# A nanobody against a GNAT family acetyltransferase

A glutamate in a loop of the target, a GNAT family acetyltransferase from Actinomycetes, is where the starting nanobody's CDR1 and CDR3 converge. From there CDR3 runs along a target strand and across the neighbouring helix. All structures and binding outcomes here come from computational prediction, and none has been measured experimentally.

Target: MAERLRGHSLFWATARLETELVGFVNVLGDGGLHAILMDTCVSPRRQGLGTGTRLVDTAAQEARRRGCRWLHVDYDPPLAAFYENGCGMSPTSAALLDLGSASKAARVSHPSHGLPGTQ

Starting nanobody: DVQLVESGGGLVNPGGSLRLSCAASGRISSILAIGWFRQAPGKEREFVVAIDRDGNTYDAVSLEGRFTISRDNAKNTVYLQINSLRPEDTAVYYCASARLEIEVGGRVYFFYDYWGQGTLVTVSS

Backbone model:
């Protein structure tokens, strides 16, 4: 976990309630205007303080400070109310391609050279 | 389950000094930071200064170092020393405590959820 965070994260955030770690989010960046929330985890024990929304909002402010314009997240349907209503995010379309699946066939194309052939 | 009581407010001449106190009781062990805020008439409440459990202090840059925070752990009391008072320092001063912190990219943010009732500071001419 820590080595991957150092190698690929733009930054991460932690939330502590008294002496207990109760929340974490990892934020990736593209080196430009986009930041992506990954690995968000908030303890369900500490409701009523808005820890999850405060964590996301604080991470968003840090991304803005670093020059990002857009904060992205990909989430399962049960979390829609949290991100859309709680954090004020606008839903968009997204898709996944499972790269662990074997490909049955690739499209075949002819190589081109500096002077294209008739093939 | 944390109670905070401010005291020491009053009327003071411009250029004078004042010391405010914030006595904490209840679940003291839950406190990560104590801060001072102020609210002038018709204005939003603004951050002044804070001290965390480790003794680090956090100052509002715009206040030019005129506000100093200190702590007496034996009395569970935090003090705010206000120097070189100006008429624009007139406000109700609030003590607040935080039990939630968020750390992002080396920056620490405290979320204050217990508040005192405030003490009035008036700077006259």
């Amino acid at each position: 976990m820590a080595e991957r965070l150092r190698g690929h994260s733009l930054f991460w955030a932690t939330a502590r309630l008294e002496t207990e770690l109760v929340g974490f989010v990892n934020v990736l960046g593209d080196g430009g205007l986009h930041a992506i929330l990954m690995d968000t985890c908030v303890s369900p024990r500490r409701q009523g303080l808005g820890t999850g929304t405060r964590l996301v909002d604080t991470a968003a402010q840090e991304a803005r400070r670093r020059g990002c314009r857009w904060l992205h997240v990909d989430y399962d349907p049960p979390l829609a109310a949290f991100y859309e209503n709680g954090c004020g995010m606008s839903p968009t379309s997204a898709a996944l391609l499972d790269l662990g699946s074997a490909s049955k066939a690739a499209r075949v194309s002819h190589p081109s050279h500096g002077l294209p052939g008739t093939q | 389950d944390v109670q905070l009581v401010e005291s020491g407010g009053g009327l003071v001449n411009p250029g004078g000094s004042l010391r405010l106190s914030c006595a904490a009781s209840g679940r003291i062990s839950s406190i990560l930071a104590i801060g001072w805020f102020r609210q002038a008439p018709g204005k939003e409440r603004e951050f002044v200064v804070a001290i965390d459990r480790d003794g680090n202090t956090y100052d509002a840059v715009s206040l030019e170092g005129r506000f100093t925070i200190s702590r007496d752990n034996a009395k569970n009391t935090v003090y705010l020393q206000i120097n070189s008072l100006r008429p624009e320092d007139t406000a109700v001063y609030y003590c607040a405590s935080a039990r939630l912190e968020i750390e992002v990219g080396g920056r620490v943010y405290f979320f204050y959820d217990y508040w005192g009732q405030g003490t009035l500071v008036t700077v006259s001419s």

Numbering is sequential along each chain, not by an antibody scheme. Residues belong to the nanobody unless marked as the target's. Each mutant is built on the running best and compared with it.

## V104->R + R107->D

V104->R + R107->D is predicted to be deleterious. In CDR3, V104 nestles against target F11, A13, T58 and E62. Arginine there forms a salt bridge with target E62, but leaves target T58 and approaches the like-charged target R65. D107 gives up R107's own bridge to target E62.

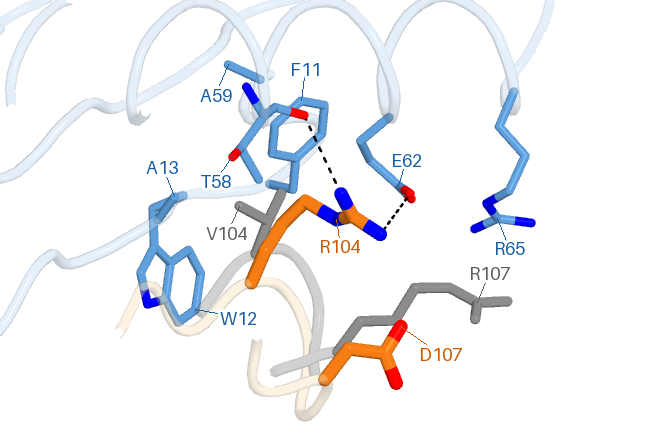
V104->R + R107->D near target F11, E62 and R65, with old side chains gray, new ones orange and target residues blue. Dashes in these pictures mark polar contacts in a single prediction; the discussion ignores those that don't recur across predictions.

## R27->W + G105->S + F111->M

Predicted affinity falls with R27->W + G105->S + F111->M. Tryptophan removes CDR1's salt bridge to target E18. In CDR3, S105 adds hydrogen bonds to target E62 and R66, M111 still lies against target R54, and D113 pairs with that arginine. These additions apparently cannot offset the missing bridge and reduced packing at R99 and V104.

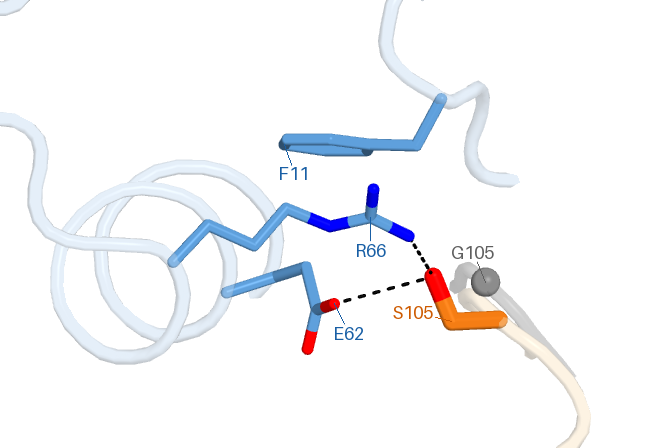
G105->S beside target E62 and R66.

## L100->F + F110->Y

L100->F + F110->Y is predicted to boost binding and becomes the running best. L100 touches only target L17, whereas the larger phenylalanine also reaches target A15, T51 and R54, spanning strand and helix. Position 110 has no lasting contact either way, so the ring at 100 is the likelier cause. D113 gains a salt bridge to target R54, while R107 loses its bridge to target E62.

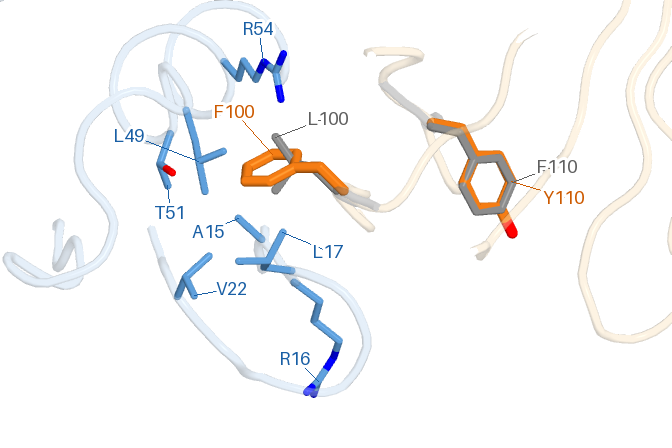
L100->F + F110->Y, with target A15, L17, T51 and R54.

## L32->N + F111->M

A large predicted loss follows L32->N + F111->M. N32 in CDR1 still meets target E18, and M111 still meets target R54, but R27's salt bridge to target E18 disappears. The polar asparagine may unsettle CDR1, or methionine may cover the arginine less well than a flat ring.

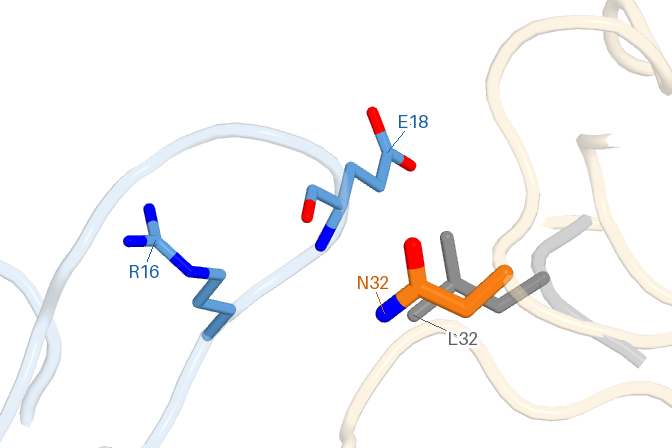
L32->N near target R16 and E18.

## Y58->H + E101->S + Y109->L

Y58->H + E101->S + Y109->L is predicted to bind better, and all three are carried forward. Position 58 in CDR2 stays clear of the target, and S101 preserves the main-chain hydrogen bond to target R16. L109 only grazes target T58, where tyrosine rested. V104 regains contact with that threonine and R107 recovers its bridge to target E62, so the smaller residue may let the loop settle.

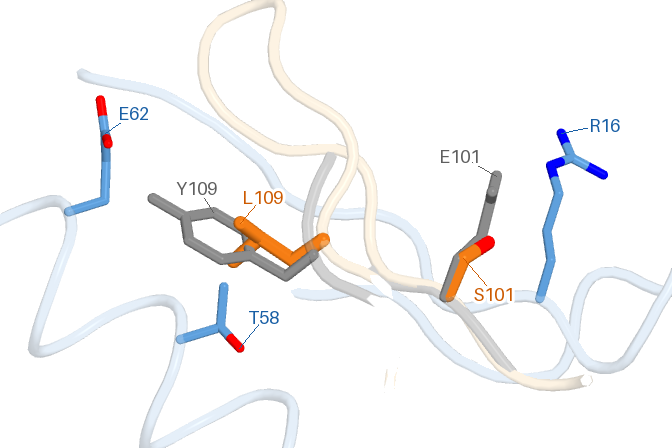
E101->S + Y109->L, with target R16, T58 and E62.

## I102->L + R107->N

I102->L + R107->N is predicted to diminish binding sharply. Like isoleucine, L102 sits among target A15, R54, L55 and T58, though its different branching may fit less well. The neutral N107 loses the salt bridge to target E62, and D113's bridge to target R54 also goes.

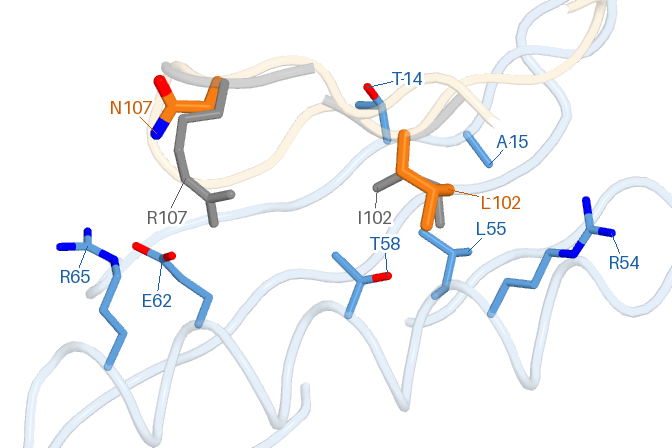
I102->L + R107->N, with target A15, L55, T58 and E62.

## F100->L + F111->L + D113->V

With F100->L + F111->L + D113->V, predicted affinity drops steeply. All three original side chains touch target R54, and afterwards only L111 does. L100 retreats to target L17, and valine cannot replace the aspartate's salt bridge. Stripping two rings and a countercharge from one arginine plausibly explains the drop.

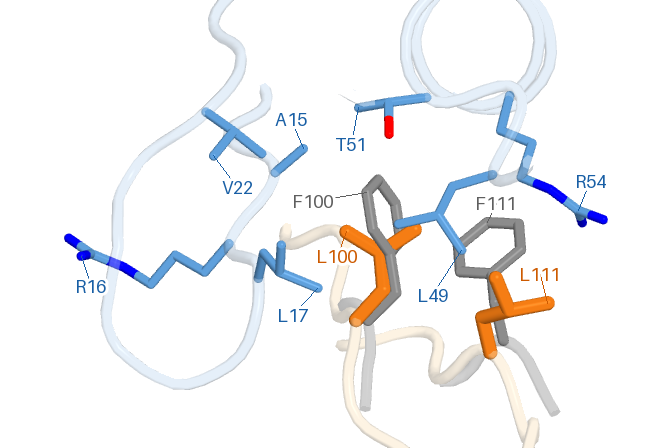
F100->L + F111->L near target L17, T51 and R54.

## V104->N + F111->L

V104->N + F111->L is predicted to be strongly deleterious. Asparagine keeps only target E62, abandoning target F11, A13 and T58, a patch that seems to suit a nonpolar group. L111 stays on target R54, but F100 slips off target A15 and T51, and R99 loses a salt bridge to target E18.

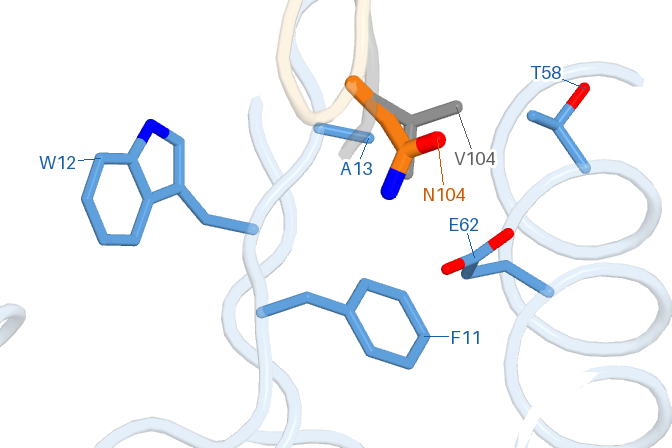
V104->N beside target F11, A13, T58 and E62.

## F100->L + S101->E

The double reversion F100->L + S101->E is predicted to bind worse. Leucine touches target L17 and T51 but misses target A15 and R54. E101 retains the backbone hydrogen bond and also leans on target R16, which apparently does not make up for the missing ring.

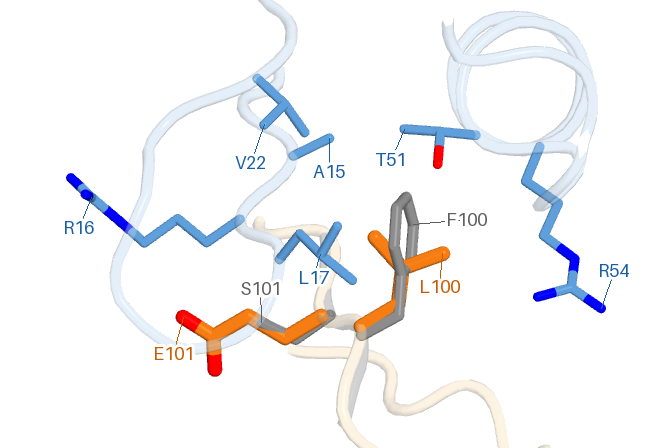
F100->L + S101->E, with target A15, R16, L17 and R54.

## S30->N + E103->R + F111->Y

For S30->N + E103->R + F111->Y, the predicted loss is large. N30 remains against target E18, R103 keeps the backbone hydrogen bond to target T14, and Y111 adds a hydrogen bond to target T58 while staying on target R54. The contacts do not explain the result, though a charge reversal near this arginine-rich surface could be unfavorable.

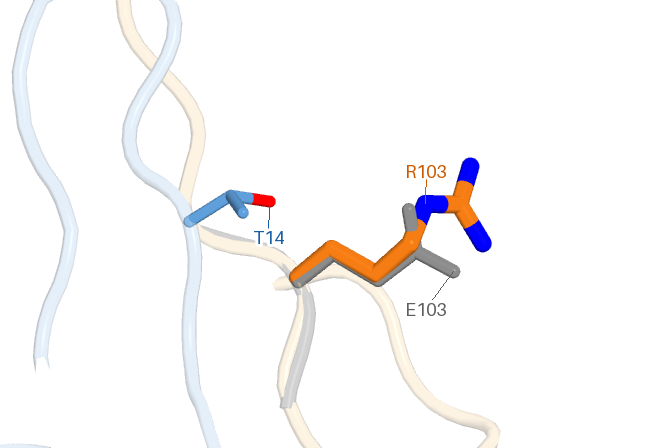
E103->R next to target T14.

## S30->W + E103->K

S30->W + E103->K is predicted to diminish binding. Contact with target E18 and the backbone bond to target T14 both survive. Again no lost contact accounts for the outcome; the positive charge at 103 and the bulk at 30 are both possible causes.

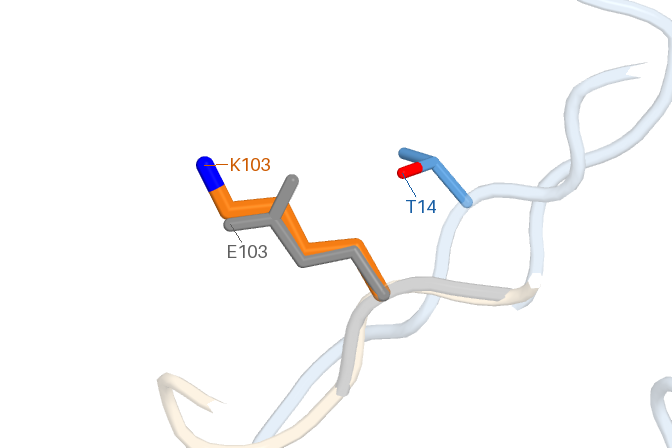
E103->K next to target T14.

## L32->I + I34->M

L32->I + I34->M is predicted to be beneficial and becomes the running best. I32 rests on target E18 as leucine does, and position 34 has no stable target contact before or after. With contacts unchanged, better packing within the nanobody around CDR1 is only a guess.

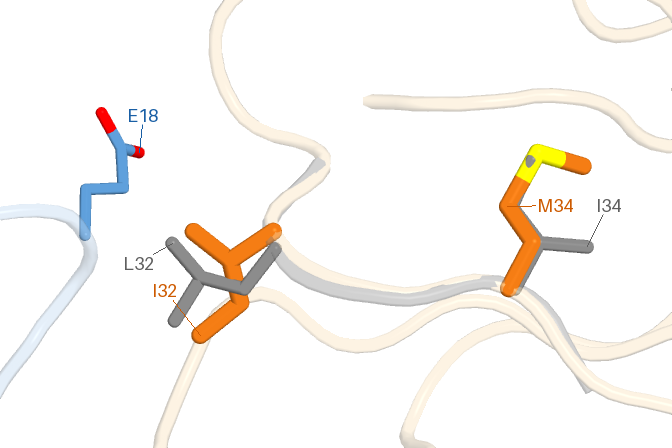
L32->I + I34->M, with target E18.

## R99->H + F111->Y

R99->H + F111->Y is predicted to bind much worse. R99 lies against target L17 and E18, holding the glutamate by both a salt bridge and a backbone hydrogen bond. The shorter, largely neutral histidine keeps only the backbone bond. Y111 again hydrogen-bonds to target T58, but may carry a cost of its own.

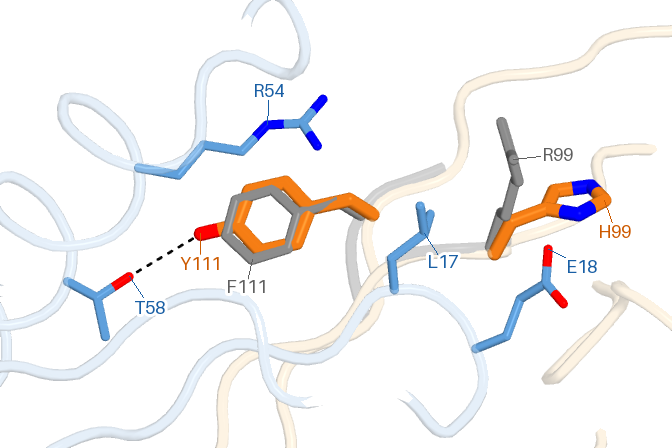
R99->H + F111->Y, with target L17, E18, R54 and T58.

## I102->L + R107->W

Predicted affinity falls markedly with I102->L + R107->W. L102 keeps the same neighbours, while tryptophan forfeits the salt bridge to target E62 and finds no replacement. Both mutants containing L102 also remove R107, so the two effects cannot be separated.

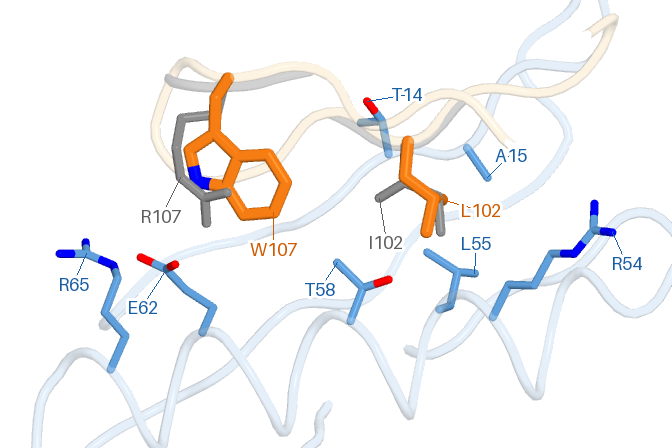
I102->L + R107->W, with target L55, T58, E62 and R65.

## S29->L + F100->T + G105->F

S29->L + F100->T + G105->F brings a large predicted loss. Position 29 still only brushes target E18, and F105 gains packing on target R66. T100 touches target L17 and hydrogen-bonds to target R54, but seems too small to replace a ring that now covers target A15, L49, T51 and R54.

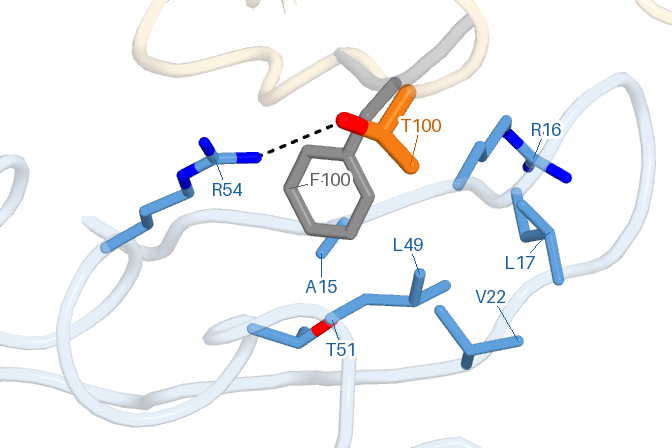
F100->T among target A15, L17, L49, T51 and R54.

## F100->L + S101->E with I32 and M34

On this background, F100->L + S101->E is again predicted to be deleterious. Leucine reaches only target L17, and E101 keeps the backbone bond to target R16. The salt bridges from R99 to target E18 and from D113 to target R54 vanish, suggesting that the ring may also help position the loop.

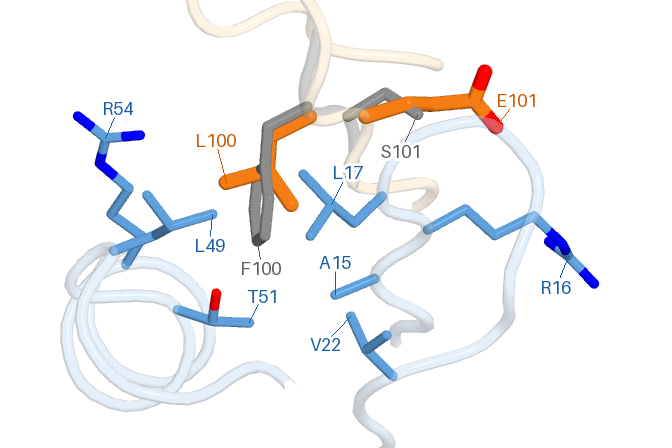
F100->L + S101->E, with target R16, L17, L49 and R54.

## The resulting design

The overall best combines L32->I + I34->M + Y58->H + L100->F + E101->S + Y109->L + F110->Y. It is predicted to bind far better than the start, and its interface is modelled with confidence.

Final nanobody: DVQLVESGGGLVNPGGSLRLSCAASGRISSIIAMGWFRQAPGKEREFVVAIDRDGNTHDAVSLEGRFTISRDNAKNTVYLQINSLRPEDTAVYYCASARFSIEVGGRVLYFYDYWGQGTLVTVSS

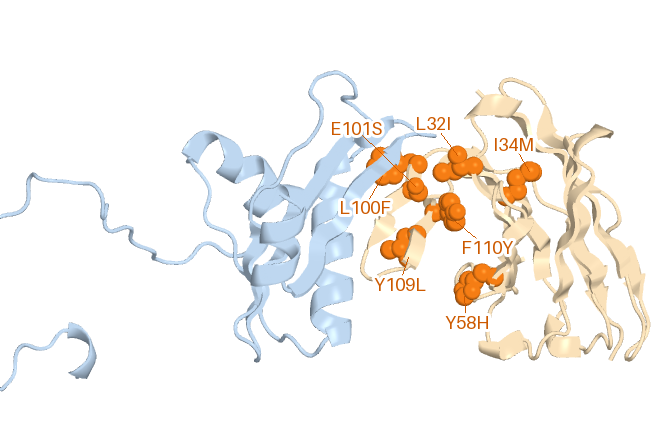
The whole final complex, target pale blue and nanobody pale orange, with side chains that differ from the start as orange spheres.

## What this target wants

The predictions favor a CDR3 that hydrogen-bonds through its backbone at 99, 101 and 103 to target E18, R16 and T14, with nonpolar side chains in between. That means an aromatic ring at 100 reaching target A15, L49, T51 and R54, isoleucine at 102 against target L55 and T58, and a small hydrophobic valine at 104 by target F11 and A13.

Around this core they favor complementary charges: R27 and R99 for target E18, R107 for target E62, and D113 for target R54, with F111 resting on that arginine. In CDR1, S30 and a nonpolar residue at 32 flank target E18.

The predictions discourage shrinking 100, making 104 polar or charged, placing a positive charge at 103, and replacing F111 or the salt-bridging residues, even in exchange for new hydrogen bonds. Every mutant combines substitutions, so these individual preferences remain inferences.